The target is a PAS/PAC sensor hybrid histidine kinase from Pseudomonadota.

Target sequence: MVLVVEDEAIVRTLVVDQLRELGYHVLQAADGPEGVDILNSSQVINLLLTDIGLPGMNGRLVAQAGRTCRPDLPILFMTGYAETATQAAGFLEAGMGLITKPFEMEALAQRVRDTMTQAPLRAEAPSGPAKAPI

Starting binder: SNRIRELIKEMKRVIRRFLRKNRRKLEELIRRFEEEGGEGEEEFEEELKRFLRRVISNLMFIIAYFLRMIRRVRREEEEQQ

Predicted complex (target, then binder):
């Protein structure tokens, strides 16, 4: 069961469609507070997939709330092209991953698997977003 | 092919709806700045930048999604002859 938090309805629909094509069951939330309400419930959540740049309560805060209730919750952040390295690098912990929009289904599948196994980000420094100066 | 034409038609419809919705959001942002007499220029500029970055990122996602679907259909049609 994957919880998707994305405020843009069209983007949310497309992300959910891709996840269901990969065989996942999906819950949706249109904003941070809705996502947090679901995370605080008794729902089984195996992965949080959240847009980092949500208006109001951003995805980092959603992830923090989820980890408070579910300390081992795998979290995958979706981010826009230009903001990825600056905003995300400082708070990725074990069991957290990052994927940059736009992404292909194969990349989504790989990042979801990697995040659910809590594999550290071991990408070679020159091959992906790394711990960049903020 | 008819499948590809339908995908292009749907992509246009989705993009038009996305742009219309976000144009309204932009107009609201500008109106709020206008209502405050144009004060808080630095805060307005930062908010506008964040808004535009999200719009561009989401539009790129929508376009990439549909282009991938079109490439998939074309590949399938070529395999079937």
């Amino acid at each position: 069961m994957v919880l998707v938090v994305e405020d843009e309805a069209i983007v949310r629909t497309l992300v959910v469609d891709q996840l269901r094509e990969l065989g996942y069951h999906v819950l949706q939330a249109a904003d941070g507070p809705e996502g947090v309400d679901i995370l605080n419930s008794s729902q089984v959540i195996n992965l949080l997939l959240t847009d980092i740049g949500l208006p109001g309560m951003n995805g980092r805060l959603v992830a923090q709330a989820g980890r408070t209730c579910r300390p081992d919750l795998p979290i995958l952040f979706m981010t826009g092209y230009a903001e990825t390295a600056t905003q995300a690098a400082g708070f990725l912990e074990a069991g957290m991953g990052l994927i940059t929009k736009p992404f292909e289904m194969e990349a989504l599948a790989q990042r979801v698997r990697d995040t659910m196994t809590q594999a550290p980000l071991r990408a070679e420094a020159p091959s992906g977003p790394a711990k960049a100066p903020i | 092919s008819n499948r590809i034409r339908e995908l292009i038609k749907e992509m246009k419809r989705v993009i038009r709806r996305f742009l219309r919705k976000n144009r309204r959001k932009l107009e609201e942002l500008i109106r709020r700045f206008e209502e405050e007499g144009g004060e808080g220029e630095e805060e307005f500029e930062e908010e506008l930048k964040r808004f535009l970055r999200r719009v561009i990122s989401n539009l790129m996602f929508i376009i990439a999604y549909f282009l991938r679907m079109i490439r998939r259909v074309r590949r399938e049609e070529e395999e079937q002859q």

Every structure and every effect on binding described here is a computed prediction, not a measurement.

How does changing the binder's phenylalanine 18 to arginine and lysine 21 to tryptophan affect binding? Very unfavourably, by prediction, so the starting design stays. In its first helix, Phe18 rests against target Glu8 and Lys21 forms a salt bridge with it. Tryptophan cannot supply that charge, which may matter, but the variant cannot be placed reliably on the target.

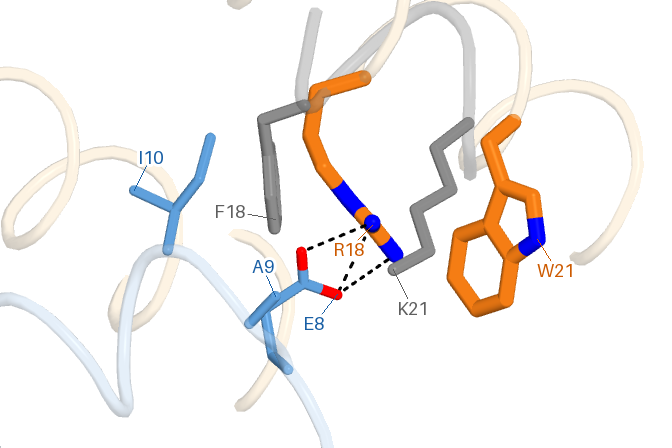
Phenylalanine 18 to arginine and lysine 21 to tryptophan near target Glu8, Ala9 and Ile10, with old side chains gray, new ones orange and target residues blue. These views use one predicted model apiece and draw its polar contacts as dashes; only those that persist from model to model count as bonds in the text.

Do arginine 54 to tyrosine and tyrosine 65 to phenylalanine strengthen, weaken or preserve binding? They weaken it greatly, by this estimate, leaving the binding position uncertain. Both are in the second helix, where Arg54 pairs with target Glu6, Asp7 and Asp51, and Tyr65 lies against target Leu14 and Gln18. Removing a positive charge from that acidic cluster is a plausible cause.

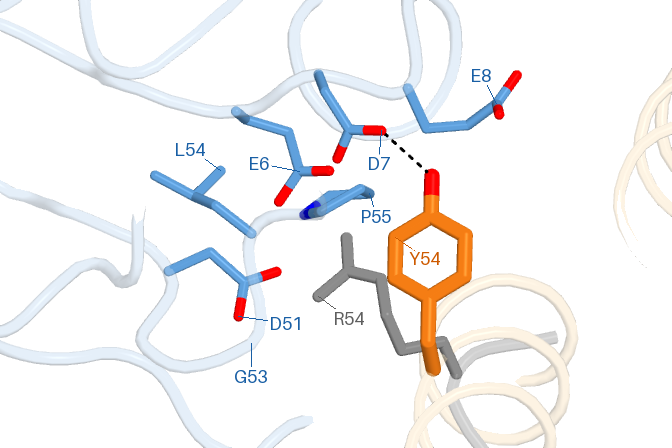
Arginine 54 to tyrosine beside target Glu6, Asp7 and Asp51.

With serine 57 to alanine and alanine 64 to threonine, does the binder hold on more tightly? The prediction says yes, and this becomes the best design so far. In the second helix, Ser57 only grazes the target, whereas Ala57 settles against target Gly80. Position 64 shifts from target Pro102 to Glu104, which also gains a salt bridge from binder Arg71. A snugger fit may explain the gain, though neither substitution is tested alone.

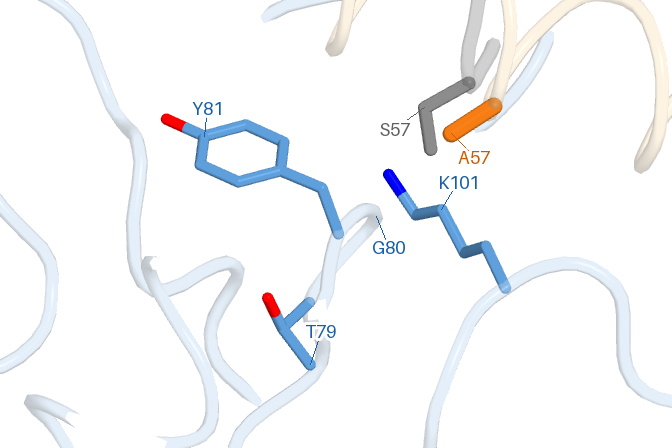
Serine 57 to alanine near target Gly80, Tyr81 and Lys101.

After phenylalanine 61 to isoleucine and arginine 71 to aspartate, does binding go down? Yes, predicted binding falls, and both are dropped. Phe61, in the second helix, spans target Val11, Leu14, Val15, Pro102 and Phe103. The smaller isoleucine loses Val11, Leu14 and Val15, suggesting that this hydrophobic patch needs the ring's reach. Asp71 also gives up the salt bridge to target Glu104.

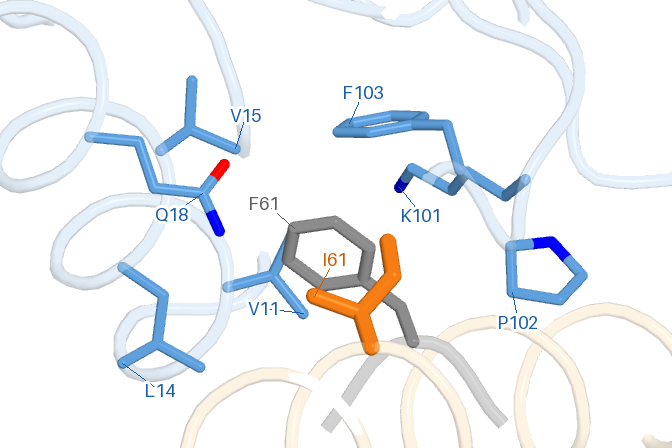
Phenylalanine 61 to isoleucine among target Val11, Leu14, Val15, Pro102 and Phe103.

Would you expect arginine 17 to valine, arginine 54 to tyrosine, asparagine 58 to isoleucine and arginine 68 to tyrosine to help? No, they should hinder engagement severely, and no dependable complex emerges. The new side chains cannot reproduce the salt bridges of Arg54 and Arg68, or Asn58's hydrogen bond to target Lys101. Arg17's contact with target Ile10 is also at stake, so blame cannot be assigned.

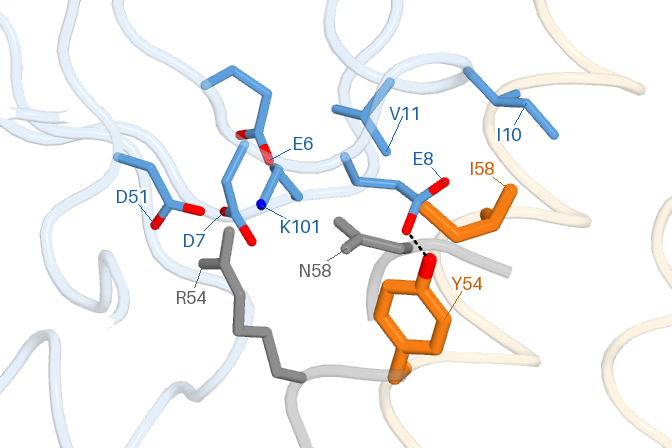
Arginine 54 to tyrosine and asparagine 58 to isoleucine near target Asp7, Val11, Asp51 and Lys101.

What is the effect of asparagine 22 to glutamine and arginine 23 to valine? It is favourable: predicted binding improves, and both first-helix substitutions carry forward. Gln22 hydrogen-bonds to target Glu8 just as Asn22 does, and position 23 has no lasting contact in either form. The contacts do not explain the gain.

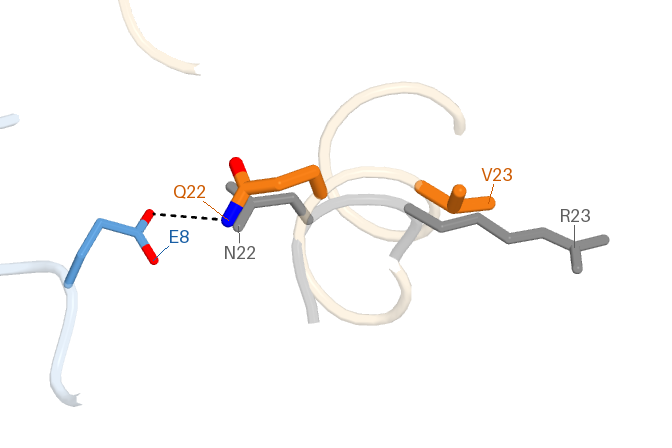
Asparagine 22 to glutamine and arginine 23 to valine near target Glu8.

What is your best estimate for phenylalanine 51 to leucine, arginine 54 to lysine, methionine 60 to alanine and arginine 68 to glycine? Predicted binding strengthens, and all four join the best design so far. Lys54 keeps the salt bridge to target Asp7 and the hydrogen bond to the target's Gly53 backbone, but lets go of Glu6 and Asp51. Ala60 still touches target Pro102, now joined by binder Thr64. Gly68 gives up target Glu21 and Met105, while position 51 stays out of contact. With so much lost, the gain is hard to explain, but lysine appears sufficient at 54.

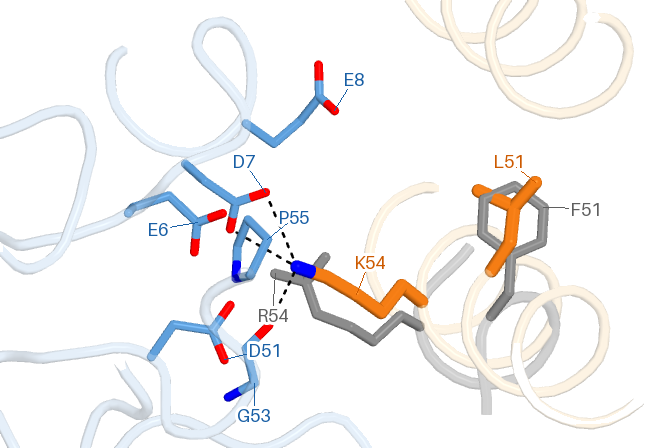
Arginine 54 to lysine and phenylalanine 51 to leucine, with target Glu6, Asp7, Asp51 and Gly53.

Do arginine 53 to leucine, lysine 54 to tyrosine, isoleucine 62 to methionine and arginine 72 to serine tighten the grip? Seemingly not; the modelled grip loosens greatly, and they are discarded. Along the second helix, Leu53 trades target Tyr81 for Ala82, and Tyr54 hydrogen-bonds to target Glu8 instead of pairing with Asp7. Met62 keeps target Leu14 but loses Ile10, and Ser72 loses target Glu21. The missing salt bridges probably contribute.

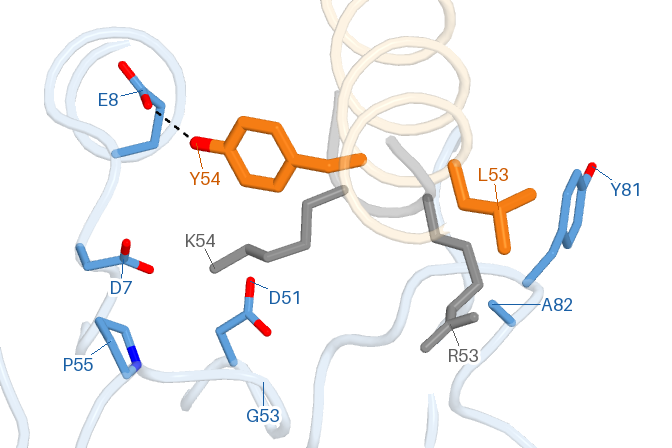
Lysine 54 to tyrosine and arginine 53 to leucine near target Asp7, Glu8, Tyr81 and Ala82.

Does binding drop after lysine 21 to arginine, lysine 54 to glutamate, phenylalanine 61 to alanine and phenylalanine 66 to glutamine? Yes, steeply in the prediction, with no trustworthy placement. Arg21 conserves the charge near target Glu8, and Phe66 only skims target Leu14. Likelier causes are Glu54, whose charge should repel target Asp7, and Ala61, too small to cover the hydrophobic patch.

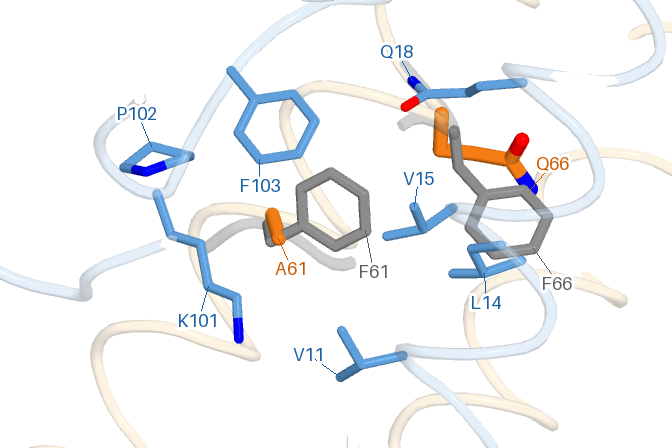
Phenylalanine 61 to alanine and phenylalanine 66 to glutamine, overlaid on the earlier design's pose near target Val11, Leu14 and Phe103.

Should lysine 21 to methionine, phenylalanine 61 to methionine, tyrosine 65 to aspartate and arginine 72 to valine help the binder engage? No, they are expected to hinder it badly, and its position becomes uncertain. This step removes the charges that pair with target Glu8 and Glu21, along with both rings that cover target Leu14. Any of these losses could matter.

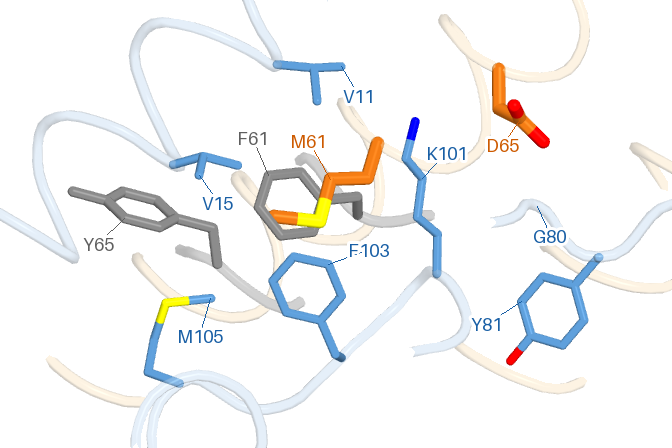
Phenylalanine 61 to methionine and tyrosine 65 to aspartate, with target Val11, Val15, Phe103 and Met105.

How would you characterise glutamate 39 to arginine with arginine 53 to asparagine? As neutral: predicted binding is about the same, and the best design so far stands. Position 39, in the binder's loop, has no stable contact either way. Arg53 leans on target Tyr81 and makes a backbone hydrogen bond with it, whereas Asn53 merely brushes target Ala82, so the Tyr81 contact seems dispensable.

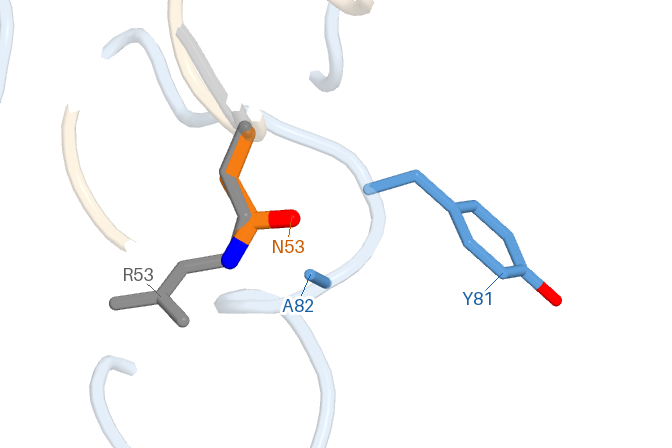
Arginine 53 to asparagine near target Tyr81 and Ala82.

Is binding strengthened, weakened or preserved by lysine 54 to tyrosine and tyrosine 65 to asparagine? Greatly weakened, by this estimate, with no reliable arrangement of the partners. Tyrosine cannot form Lys54's salt bridge to target Asp7, and the short, polar asparagine is probably a poor cover for target Leu14.

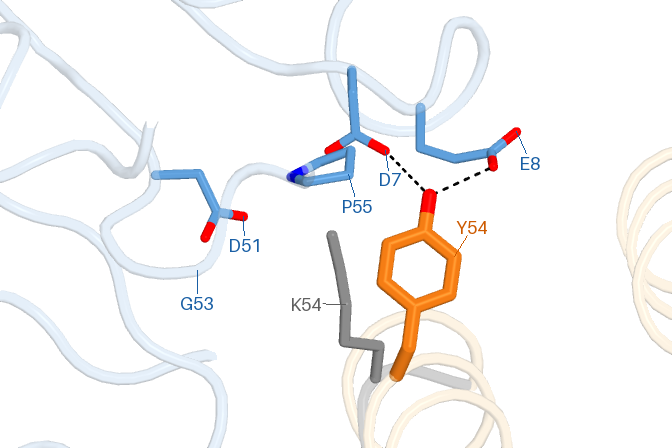
Lysine 54 to tyrosine near target Asp7, Asp51 and Gly53.

Does a variant with glutamate 39 to arginine and lysine 49 to arginine hold on more tightly? Seemingly not; its predicted grip stays similar, and it is not kept. Neither the loop position nor position 49 in the second helix engages the target before or after, which fits the lack of effect.

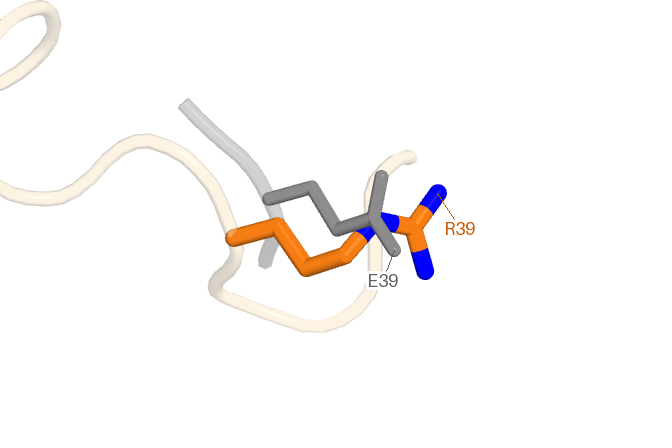
Glutamate 39 to arginine, with no target residue close enough to draw.

After arginine 17 to glutamate and arginine 75 to glutamate, does binding go down? No, it is predicted to stay level, and the best design so far is retained. Glu17 rests against target Ile10 as Arg17 does, suggesting that this first-helix contact uses the side chain's carbon stretch more than its charge. Position 75 remains out of contact.

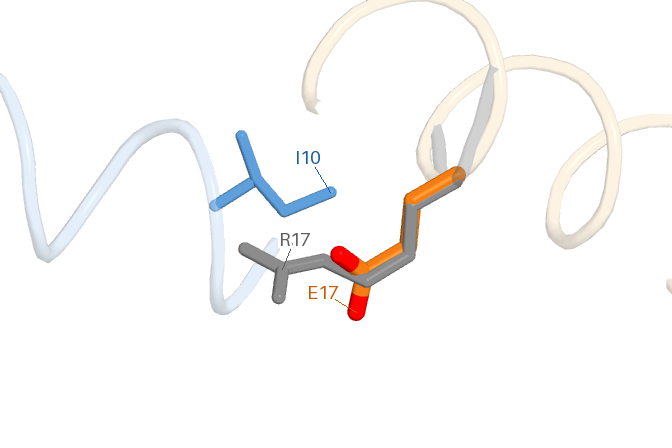
Arginine 17 to glutamate beside target Ile10.

Would you expect asparagine 58 to tyrosine and alanine 60 to lysine to aid engagement? No, they should impair it heavily, and the variant finds no convincing placement. Asn58 fits against target Val11 while hydrogen-bonding to target Lys101, a space that tyrosine may overfill. Lys60 would bring a charge beside the target's nonpolar Pro102.

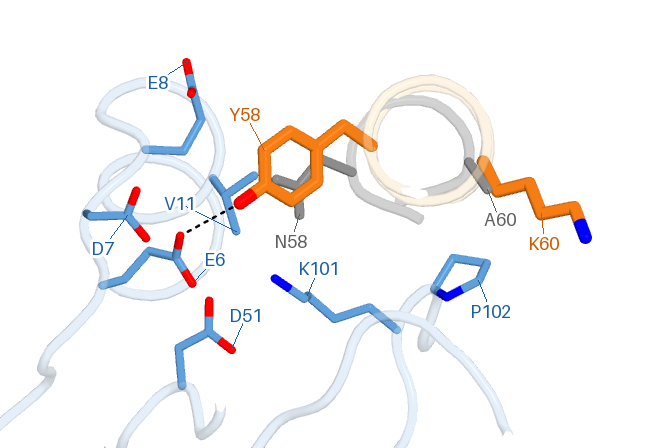
Asparagine 58 to tyrosine and alanine 60 to lysine near target Val11, Lys101 and Pro102.

What do alanine 60 to arginine and tyrosine 65 to phenylalanine do to binding? Predicted binding suffers greatly, so neither is kept. Yet Arg60 still touches target Pro102, and Phe65 still meets target Leu14 and Gln18. The contacts leave the drop unexplained, though the added charge or the missing hydroxyl could be responsible.

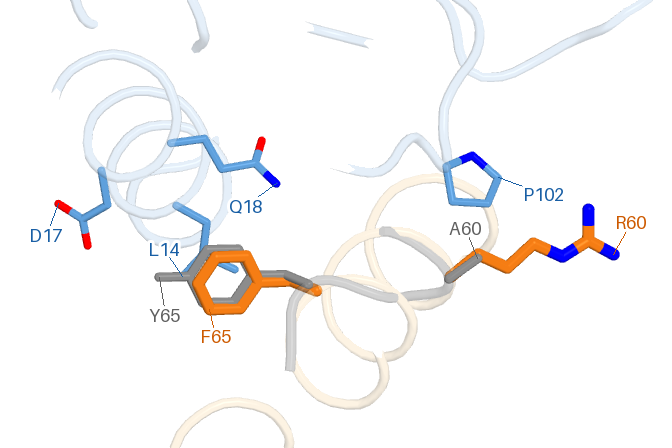
Tyrosine 65 to phenylalanine and alanine 60 to arginine near target Leu14, Gln18 and Pro102.

How would you estimate the effect of lysine 25 to asparagine, leucine 52 to phenylalanine, asparagine 58 to lysine and alanine 60 to threonine? Computed binding weakens sharply, and the complex is poorly defined. Lys25's salt bridge to target Glu8 is removed, and Lys58 would put a like charge near target Lys101. Added bulk near target Tyr81 and Pro102, from Phe52 and Thr60 respectively, may also contribute.

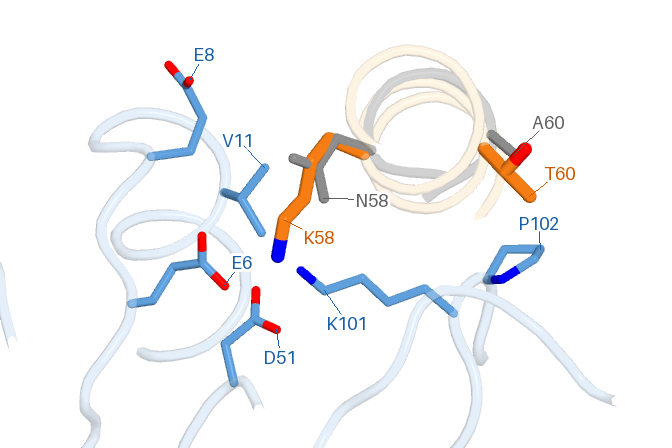
Asparagine 58 to lysine and alanine 60 to threonine, overlaid on the earlier design's pose near target Val11, Lys101 and Pro102.

Is the hold tighter with valine 14 to phenylalanine, phenylalanine 18 to tyrosine, lysine 25 to tyrosine and lysine 54 to tyrosine? Seemingly not; the predicted hold is far looser. Phe14 gains contact with target Ile10 and Leu14, and Tyr18 stays against target Glu8. However, Tyr25 loses Glu8, and Tyr54 offers target Asp7 only a hydrogen bond. The lost salt bridges may outweigh the extra packing.

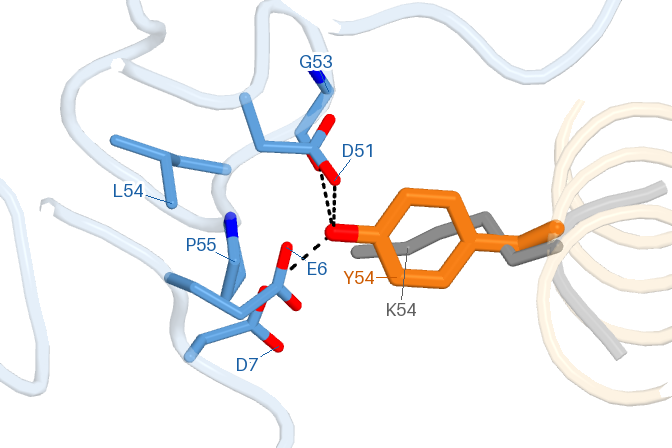
Lysine 54 to tyrosine beside target Asp7, Asp51 and Gly53.

The best design overall comes from the seventh step and is predicted to bind far better than the start. It carries Gln22, Val23, Leu51, Lys54, Ala57, Ala60, Thr64 and Gly68.

Final binder: SNRIRELIKEMKRVIRRFLRKQVRKLEELIRRFEEEGGEGEEEFEEELKRLLRKVIANLAFIITYFLGMIRRVRREEEEQQ

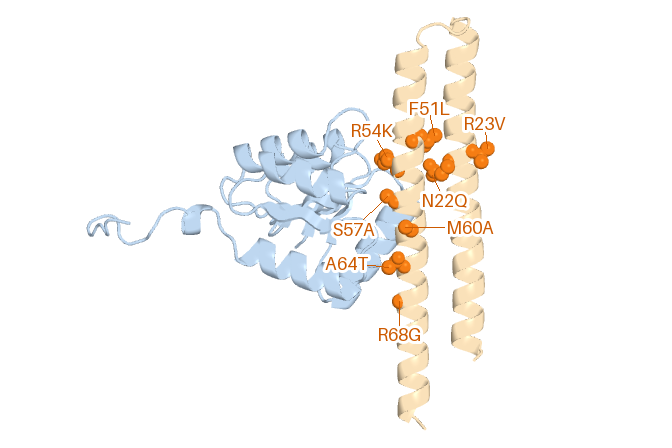
The final complex, with the target pale blue, the binder pale orange and side chains that differ from the start as orange spheres.

Because every step combines substitutions, the lessons for single positions are inferences. The predictions favor a positive side chain at binder position 54, facing target Asp7, and aromatic cover from Phe61 and Tyr65 over the patch around target Leu14, supported by Ile62. Asn58 suits the space between target Val11 and Lys101, while the small Ala57, Ala60 and Thr64 fit against target Gly80, Pro102 and Glu104. At the edges, the favored design sets Phe18, Lys21, Gln22 and Lys25 around target Glu8, with Arg71 and Arg72 pairing with target Glu104 and Glu21.

Binder positions 17, 39, 49, 53 and 75 appear tolerant. The predictions argue against tyrosine or glutamate at 54, replacing Asn58, Phe61 or Tyr65, placing a positive charge at 60, and stripping away the salt bridges to target Glu8.